Fitting an antibody to a hydrophobic site on a transposase

How does an antibody cover a patch of oily side chains while satisfying the polar groups scattered among them? That is the problem at this site on a transposase IS891/IS1136/IS1341 domain-containing protein from Calotrichaceae. All structures and outcomes here are computed predictions, not laboratory measurements.

Target: MSYIHLICQFWAHRFPFWGICQLQFDPKQKTLYFYCQTPAKRTTISKDADAIANLDIGIEQFVVVQQGYPDIVIQKR

Starting antibody Fv: VH: QVQLQQSRAELARPGASVKMSCKASGYTSGVYFIQWVKQRPGQALEWIGYIFPSDGEAKNNQKFKDKATLTADKSSSTAYMQLSSLTSDDSAVYYCARVSFAVEYWGQGTTLTVSS VL: DIVLTQSPAILSVTPGDSVSLSCRASQSIDSELHWYQQRSHESPRLLITYASSLQSGIPSRFSGNGSGTDFTLNINSVETEDFGMYFCQQAYDTPFTFGGGTKLEIK

Computed backbone of the complex, before any changes:
């Protein structure tokens, strides 16, 4: 069980309503991607943009991806 | 800024137990775990284990399973490590660290001296 | 347990020299390797995550590379504040073991 696996496990407990969006971390770009299966999950995550932008986790930006929709980019604040 | 404040230096006798603390101060919102690390003077770092402060789930290095007990108090944002059945080999500096995706915060260390 | 072997144990240099520190893992750990600096009587300071990602606030003279089993920390033009201990840690699987360290000292 890696560092990333442990942190993603905590993520699932902290944000239980985000459903089955898959997380992908890019350490080079310090970017966290959320690959959403439904438009409803994309909307749910985007409503939490202020909370996400204020997380102190070393991420520079957060990207919400849904096939057929524009990416939502949330910058670290 | 997050700062981790560890409890004061401890002096203990062989066979005793001590409980150290690691308290986050400042803005602490995040997704993270706390790891504990041992360092004897002039030696390498040894990984003791981790704990999730949010629910108290913990895992120790097998080497420390009967030595160290990791607990947390969610309401005070404090992690604890209890060391039991102390021997001179337990004399070391003990660090806690908050670990997330691409940022870590380290405590200043707690020095434990075990002497007869 | 995954063993990390650091070499050399001691590296004596003059300020301005460029150096490379090695960390070798006993099995593949992909890119799940972190580098730390520890000055005398101080806590470890995270320099590099995931083999090559430079931490915010760390000078660009530090860089890291490698994957699998062989990893390198590079310090381009060593400065006087760089002397001290350097440790690698694998973040691939528990227990998250450390290497034995490399002491960077003034020649």

Numbering is sequential along each chain. Antibody residues are marked heavy or light, and unmarked residues are the target's. Initially, heavy F101 in CDR-H3 sits among I7, W11, F25, I57 and their neighbours, while both chains surround Y3. Each round edits the incumbent, the best design so far.

1. Q: What follows from S to F at heavy position 100 and D to Y at light position 93? A: The pair is predicted to impair binding greatly. Heavy F100 touches I57, just as serine does. In CDR-L3, light Y93 rests against M1 but gives up a hydrogen bond to its backbone, possibly a poor trade.

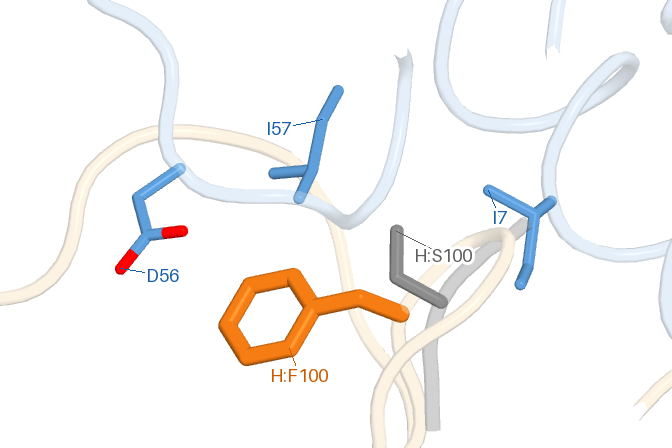
S to F at heavy position 100, with the old side chain gray, the new one orange, and target residues I7, D56 and I57 blue. Only one of the repeated predictions is pictured each time, with dashes for its possible hydrogen bonds; the description keeps to bonds found in a majority of the models.

2. Q: What about Y to N at heavy position 27 and A to M at heavy position 102? A: Binding is predicted to improve, and both edits enter the incumbent. Heavy N27 only grazes the target. Heavy M102 keeps alanine's backbone bond to I57 and contact with G58, while reaching F25, P27 and K30. That reach plausibly outweighs backbone bonds lost at D56 and S2, though neither edit is tested alone.

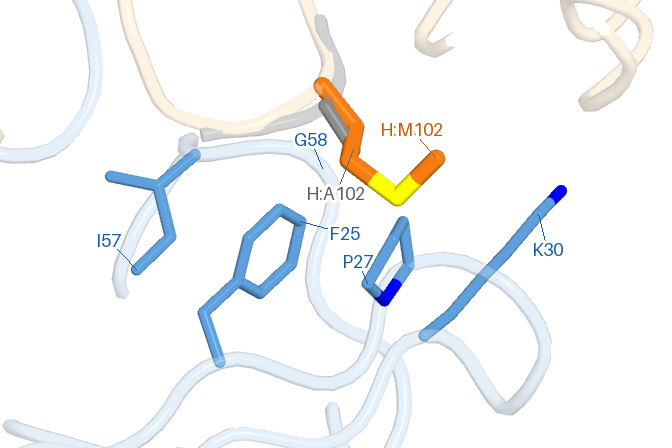
A to M at heavy position 102, with F25, P27, K30, I57 and G58.

3. Q: How do F to Y at heavy position 101 and Y to F at light position 50 fare? A: They are predicted to impair binding severely. Light F50 in CDR-L2 still meets I4, F25 and P27, and heavy Y101 keeps its hydrophobic neighbours while adding a hydrogen bond to W11. The contacts do not explain the decline.

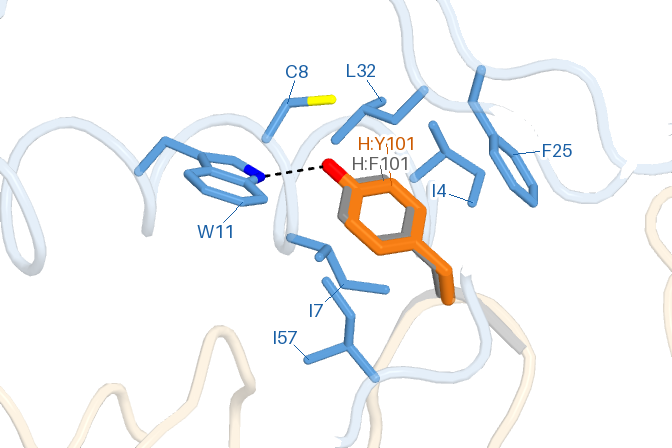
F to Y at heavy position 101, among I7, W11, F25, L32 and I57.

4. Q: What comes of F to D at heavy position 33, Y to L at light position 50 and Y to R at light position 92? A: Together they are predicted to impair binding. Heavy D33 in CDR-H1 hydrogen-bonds to Y3 but loses L6 and I7, and heavy Q35 loses its own bond to Y3. Light L50 no longer reaches F25. The lost hydrophobic cover may outweigh light R92's new backbone bond to S2.

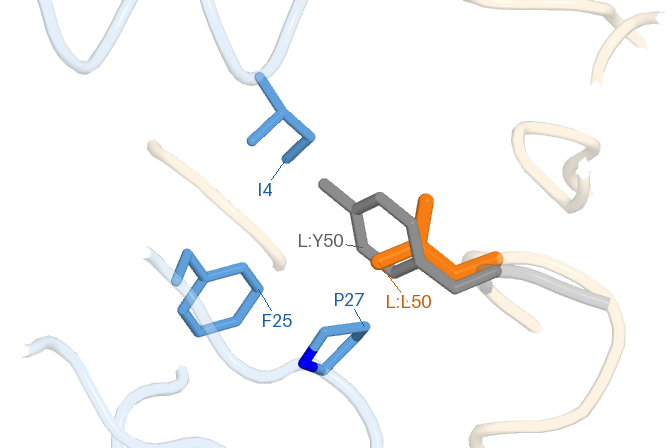
Y to L at light position 50, beside I4, F25 and P27.

5. Q: What if the heavy chain takes N to A at position 27, F to H at position 33 and Y to F at position 105? A: This is predicted to impair binding sharply. Heavy H33, like aspartate, bonds to Y3 but leaves L6 and I7. Heavy F105 lacks the hydroxyl that bonds to D56, and heavy A27 loses its faint contact with N54 and D56.

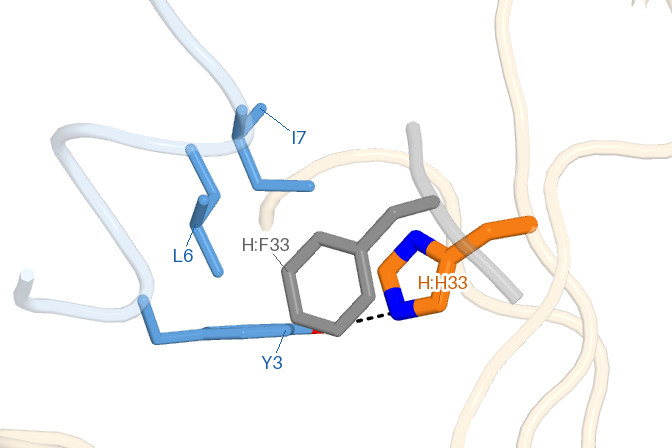
F to H at heavy position 33, near Y3, L6 and I7.

6. Q: How does CDR-L3 take A to Y at light position 91 and T to W at light position 94? A: A large impairment of binding is predicted. Light Y91 preserves the backbone bond to Y3, but light W94 loses the one to M1. Heavy Q35 also releases Y3, suggesting that the added bulk disturbs the shared fit around it.

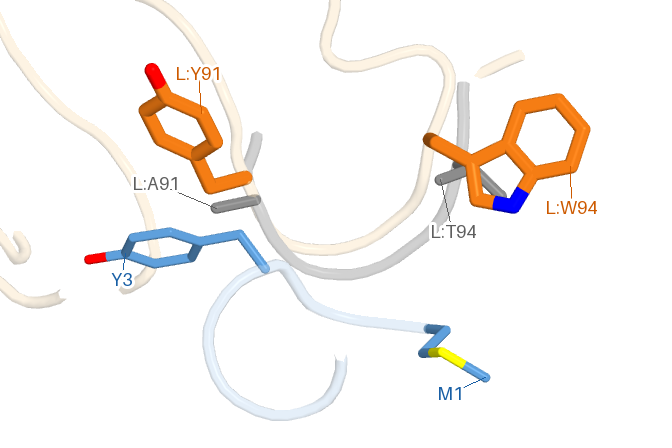
A to Y at light position 91 and T to W at light position 94, with M1 and Y3.

7. Q: What happens with F to D at heavy position 101 and Y to F at heavy position 105? A: These edits are predicted to impair binding greatly. Heavy D101 bonds to W11 but loses I4, C8 and L32, and burying its charge among hydrophobic residues is probably costly. Heavy F105 again loses D56.

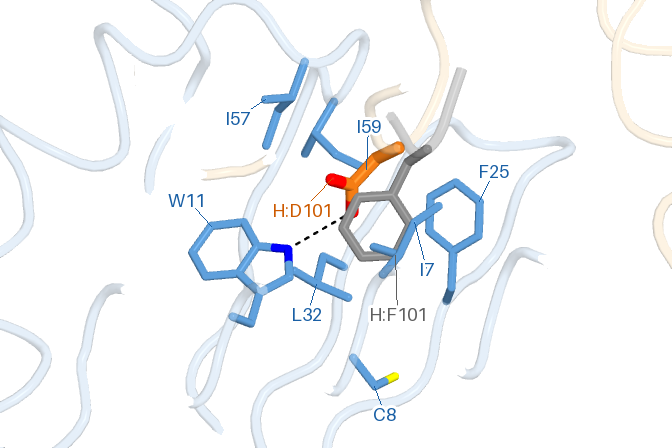
F to D at heavy position 101, among I7, W11, F25, I57 and I59.

8. Q: What of E to T at heavy position 104, Y to D at heavy position 105 and Y to R at light position 50? A: Predicted binding is severely impaired. Heavy D105 loses D56, whose like charge may repel it. Light R50 only brushes I4 and F25, where tyrosine lies against both and P27. Heavy T104 gives up a marginal contact with Y3.

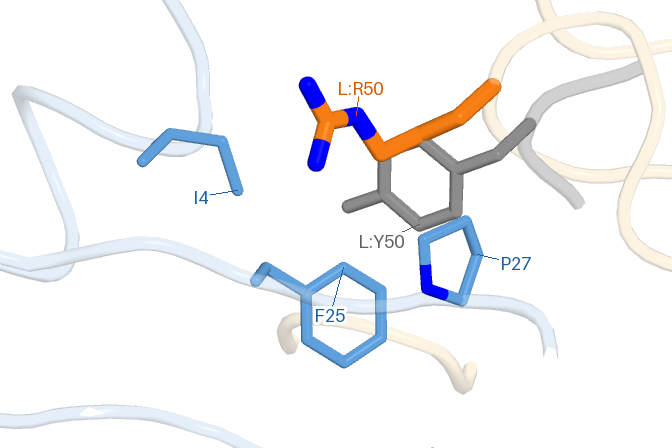
Y to R at light position 50, beside I4, F25 and P27.

9. Q: Where do V to D at heavy position 31 and D to W at light position 93 lead? A: They are predicted to impair binding sharply. Heavy D31 stays near F10 and the oppositely charged R14, but loses valine's hydrophobic contacts with I7 and W11. Light W93, like tyrosine earlier, exchanges a hydrogen bond to M1 for simple contact.

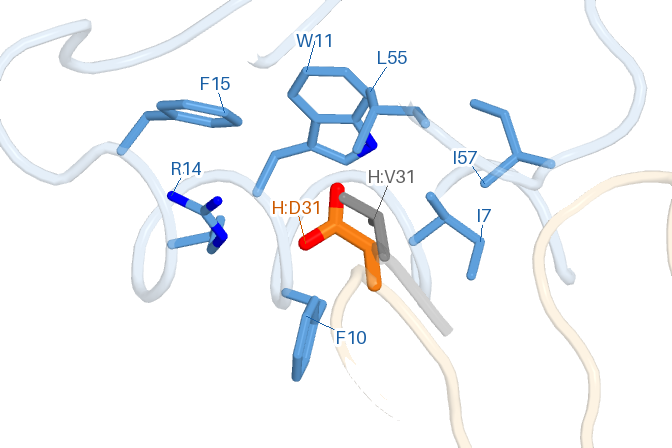
V to D at heavy position 31, near I7, F10, W11 and R14.

10. Q: What results from F to I at heavy position 101 and A to T at light position 91? A: The combination is predicted to impair binding. Heavy I101 remains among hydrophobic residues but loses I4, C8 and I57, including the backbone bond. Light T91 keeps its hold on Y3, while light H34 loses contact there. Both new side chains branch near the backbone, which may fit awkwardly.

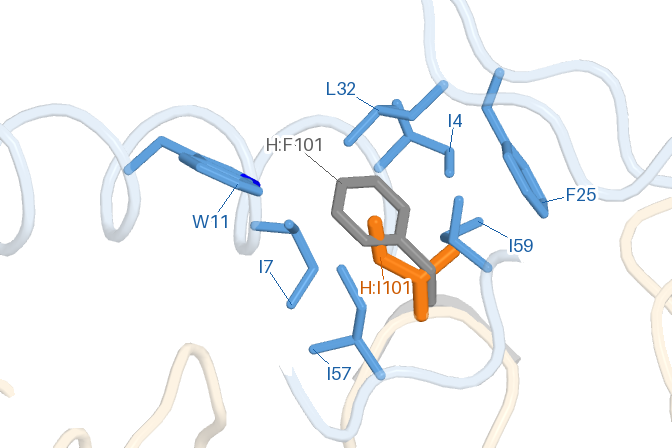
F to I at heavy position 101, among I7, F25, L32, I57 and I59.

11. Q: How about G to T at heavy position 30 and M to F at heavy position 102? A: Binding is predicted to be greatly impaired. Heavy T30 gains D56, and heavy F102 adds I59 to methionine's partners. Elsewhere, heavy V31 loses I7 and heavy V103 loses G58, but the contacts offer no clear reason for so large a drop.

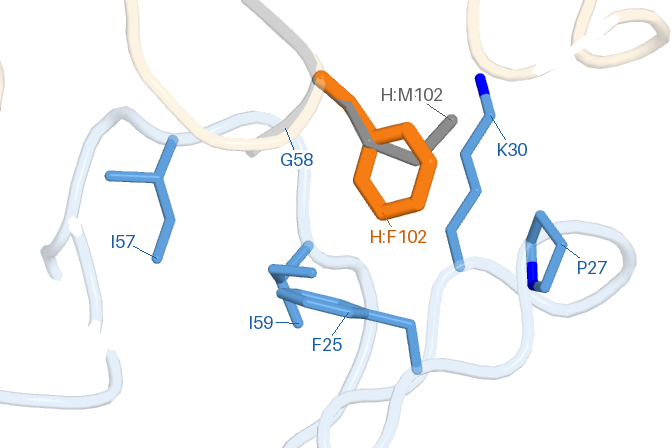
M to F at heavy position 102, with F25, P27, K30, G58 and I59.

12. Q: What do V to L at heavy position 99 and F to W at light position 96 do? A: They are predicted to impair binding severely. Heavy L99 still touches Y3. Light W96 bonds to the backbone of M1 but no longer nestles against M1 and S2, and heavy Q35 loses its bond to Y3. Two larger side chains may crowd this pocket.

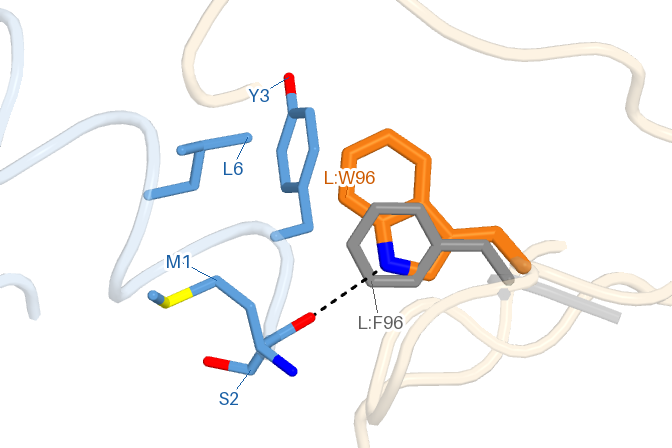
F to W at light position 96, with M1, S2, Y3 and L6.

13. Q: And S to G at heavy position 54 with F to L at light position 96? A: The prediction is a large impairment of binding. Heavy G54 in CDR-H2 scarcely reaches F10, which serine contacts. Light L96 retains Y3 but loses M1, S2 and L6. With round 12, this suggests that phenylalanine's shape suits light position 96.

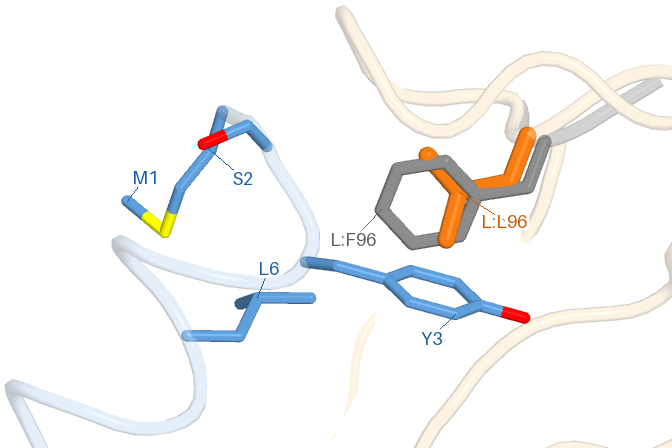
F to L at light position 96, with M1, S2, Y3 and L6.

14. Q: What follows from F to L at both heavy positions 52 and 101? A: The pair is predicted to improve binding and joins the incumbent. Heavy L101 keeps I7, F25 and I59 but sheds other contacts, including the backbone bond to I57, so that loss alone cannot explain round 10. Heavy L52 keeps Q9 and F10 while leaving L6. New hydrogen bonds may compensate: heavy D55 and heavy E57 reach Q9, and heavy S100 reaches the backbone of D56.

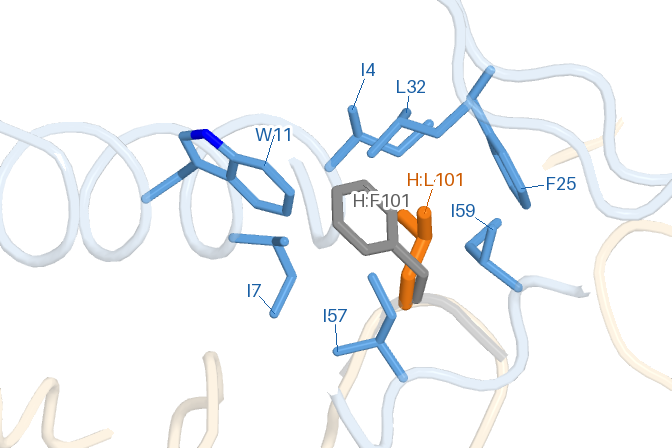
F to L at heavy position 101, among I7, F25, I57 and I59.

15. Q: How do G to S at heavy position 30, S to D at light position 31 and A to S at light position 91 fare? A: Predicted binding improves, and all three are kept. Where glycine only grazes the target, heavy S30 touches D56 and bonds to its backbone, while heavy T28 and heavy S29 also engage D56. Light D31 brushes P27, and light S91 preserves alanine's contacts with Y3. The gains at D56 may offset bonds lost to Y3 and P27, though no edit is isolated.

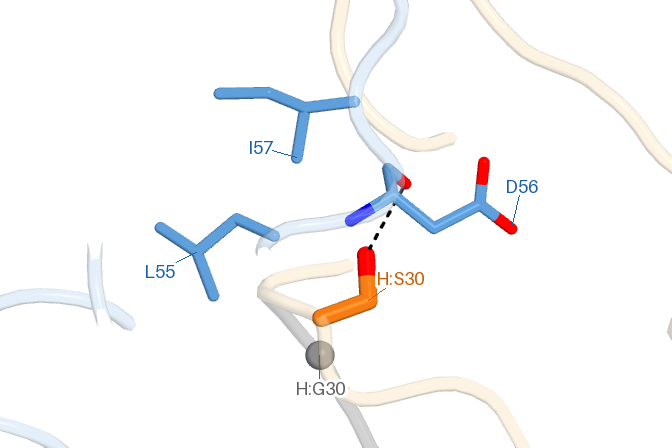
G to S at heavy position 30, beside L55, D56 and I57.

The best design carries the edits of rounds 2, 14 and 15, and is predicted to bind far better than the start, with a confidently modelled interface.

Final Fv: VH: QVQLQQSRAELARPGASVKMSCKASGNTSSVYFIQWVKQRPGQALEWIGYILPSDGEAKNNQKFKDKATLTADKSSSTAYMQLSSLTSDDSAVYYCARVSLMVEYWGQGTTLTVSS VL: DIVLTQSPAILSVTPGDSVSLSCRASQSIDDELHWYQQRSHESPRLLITYASSLQSGIPSRFSGNGSGTDFTLNINSVETEDFGMYFCQQSYDTPFTFGGGTKLEIK

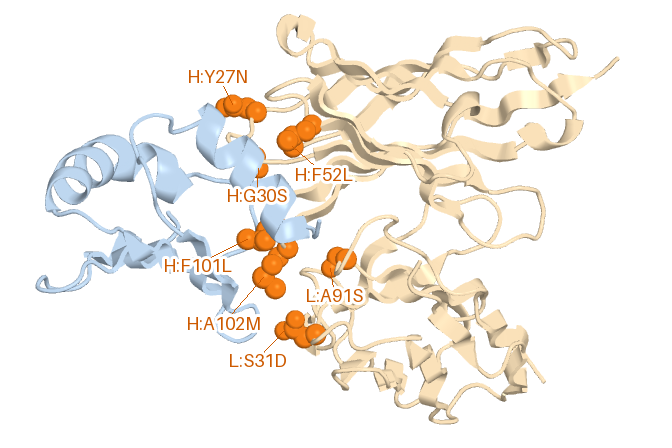
The final complex, with the target pale blue, the binder pale orange and side chains that differ from the start as orange spheres.

What does this target want? Because the edits come in groups, preferences at single positions are inferences. Around F25, P27 and I57, the predictions favor hydrophobic side chains: leucine or phenylalanine at heavy position 101, flexible methionine at heavy position 102, and the ring of light Y50. Along the helix from Y3 to R14, they favor nonpolar heavy V31, heavy F33, heavy L52 and light F96, with small alanine or serine at light position 91.

At the polar edges, the predictions favor hydrogen bonds from heavy S30 and heavy Y105 to D56, from heavy D55 and heavy E57 to Q9, and from light D93 and light T94 to the backbone of M1. They disfavor charged or polar replacements at the hydrophobic contacts, and extra aromatic bulk near M1 and Y3. A bigger side chain with more contacts is no guarantee of better predicted binding.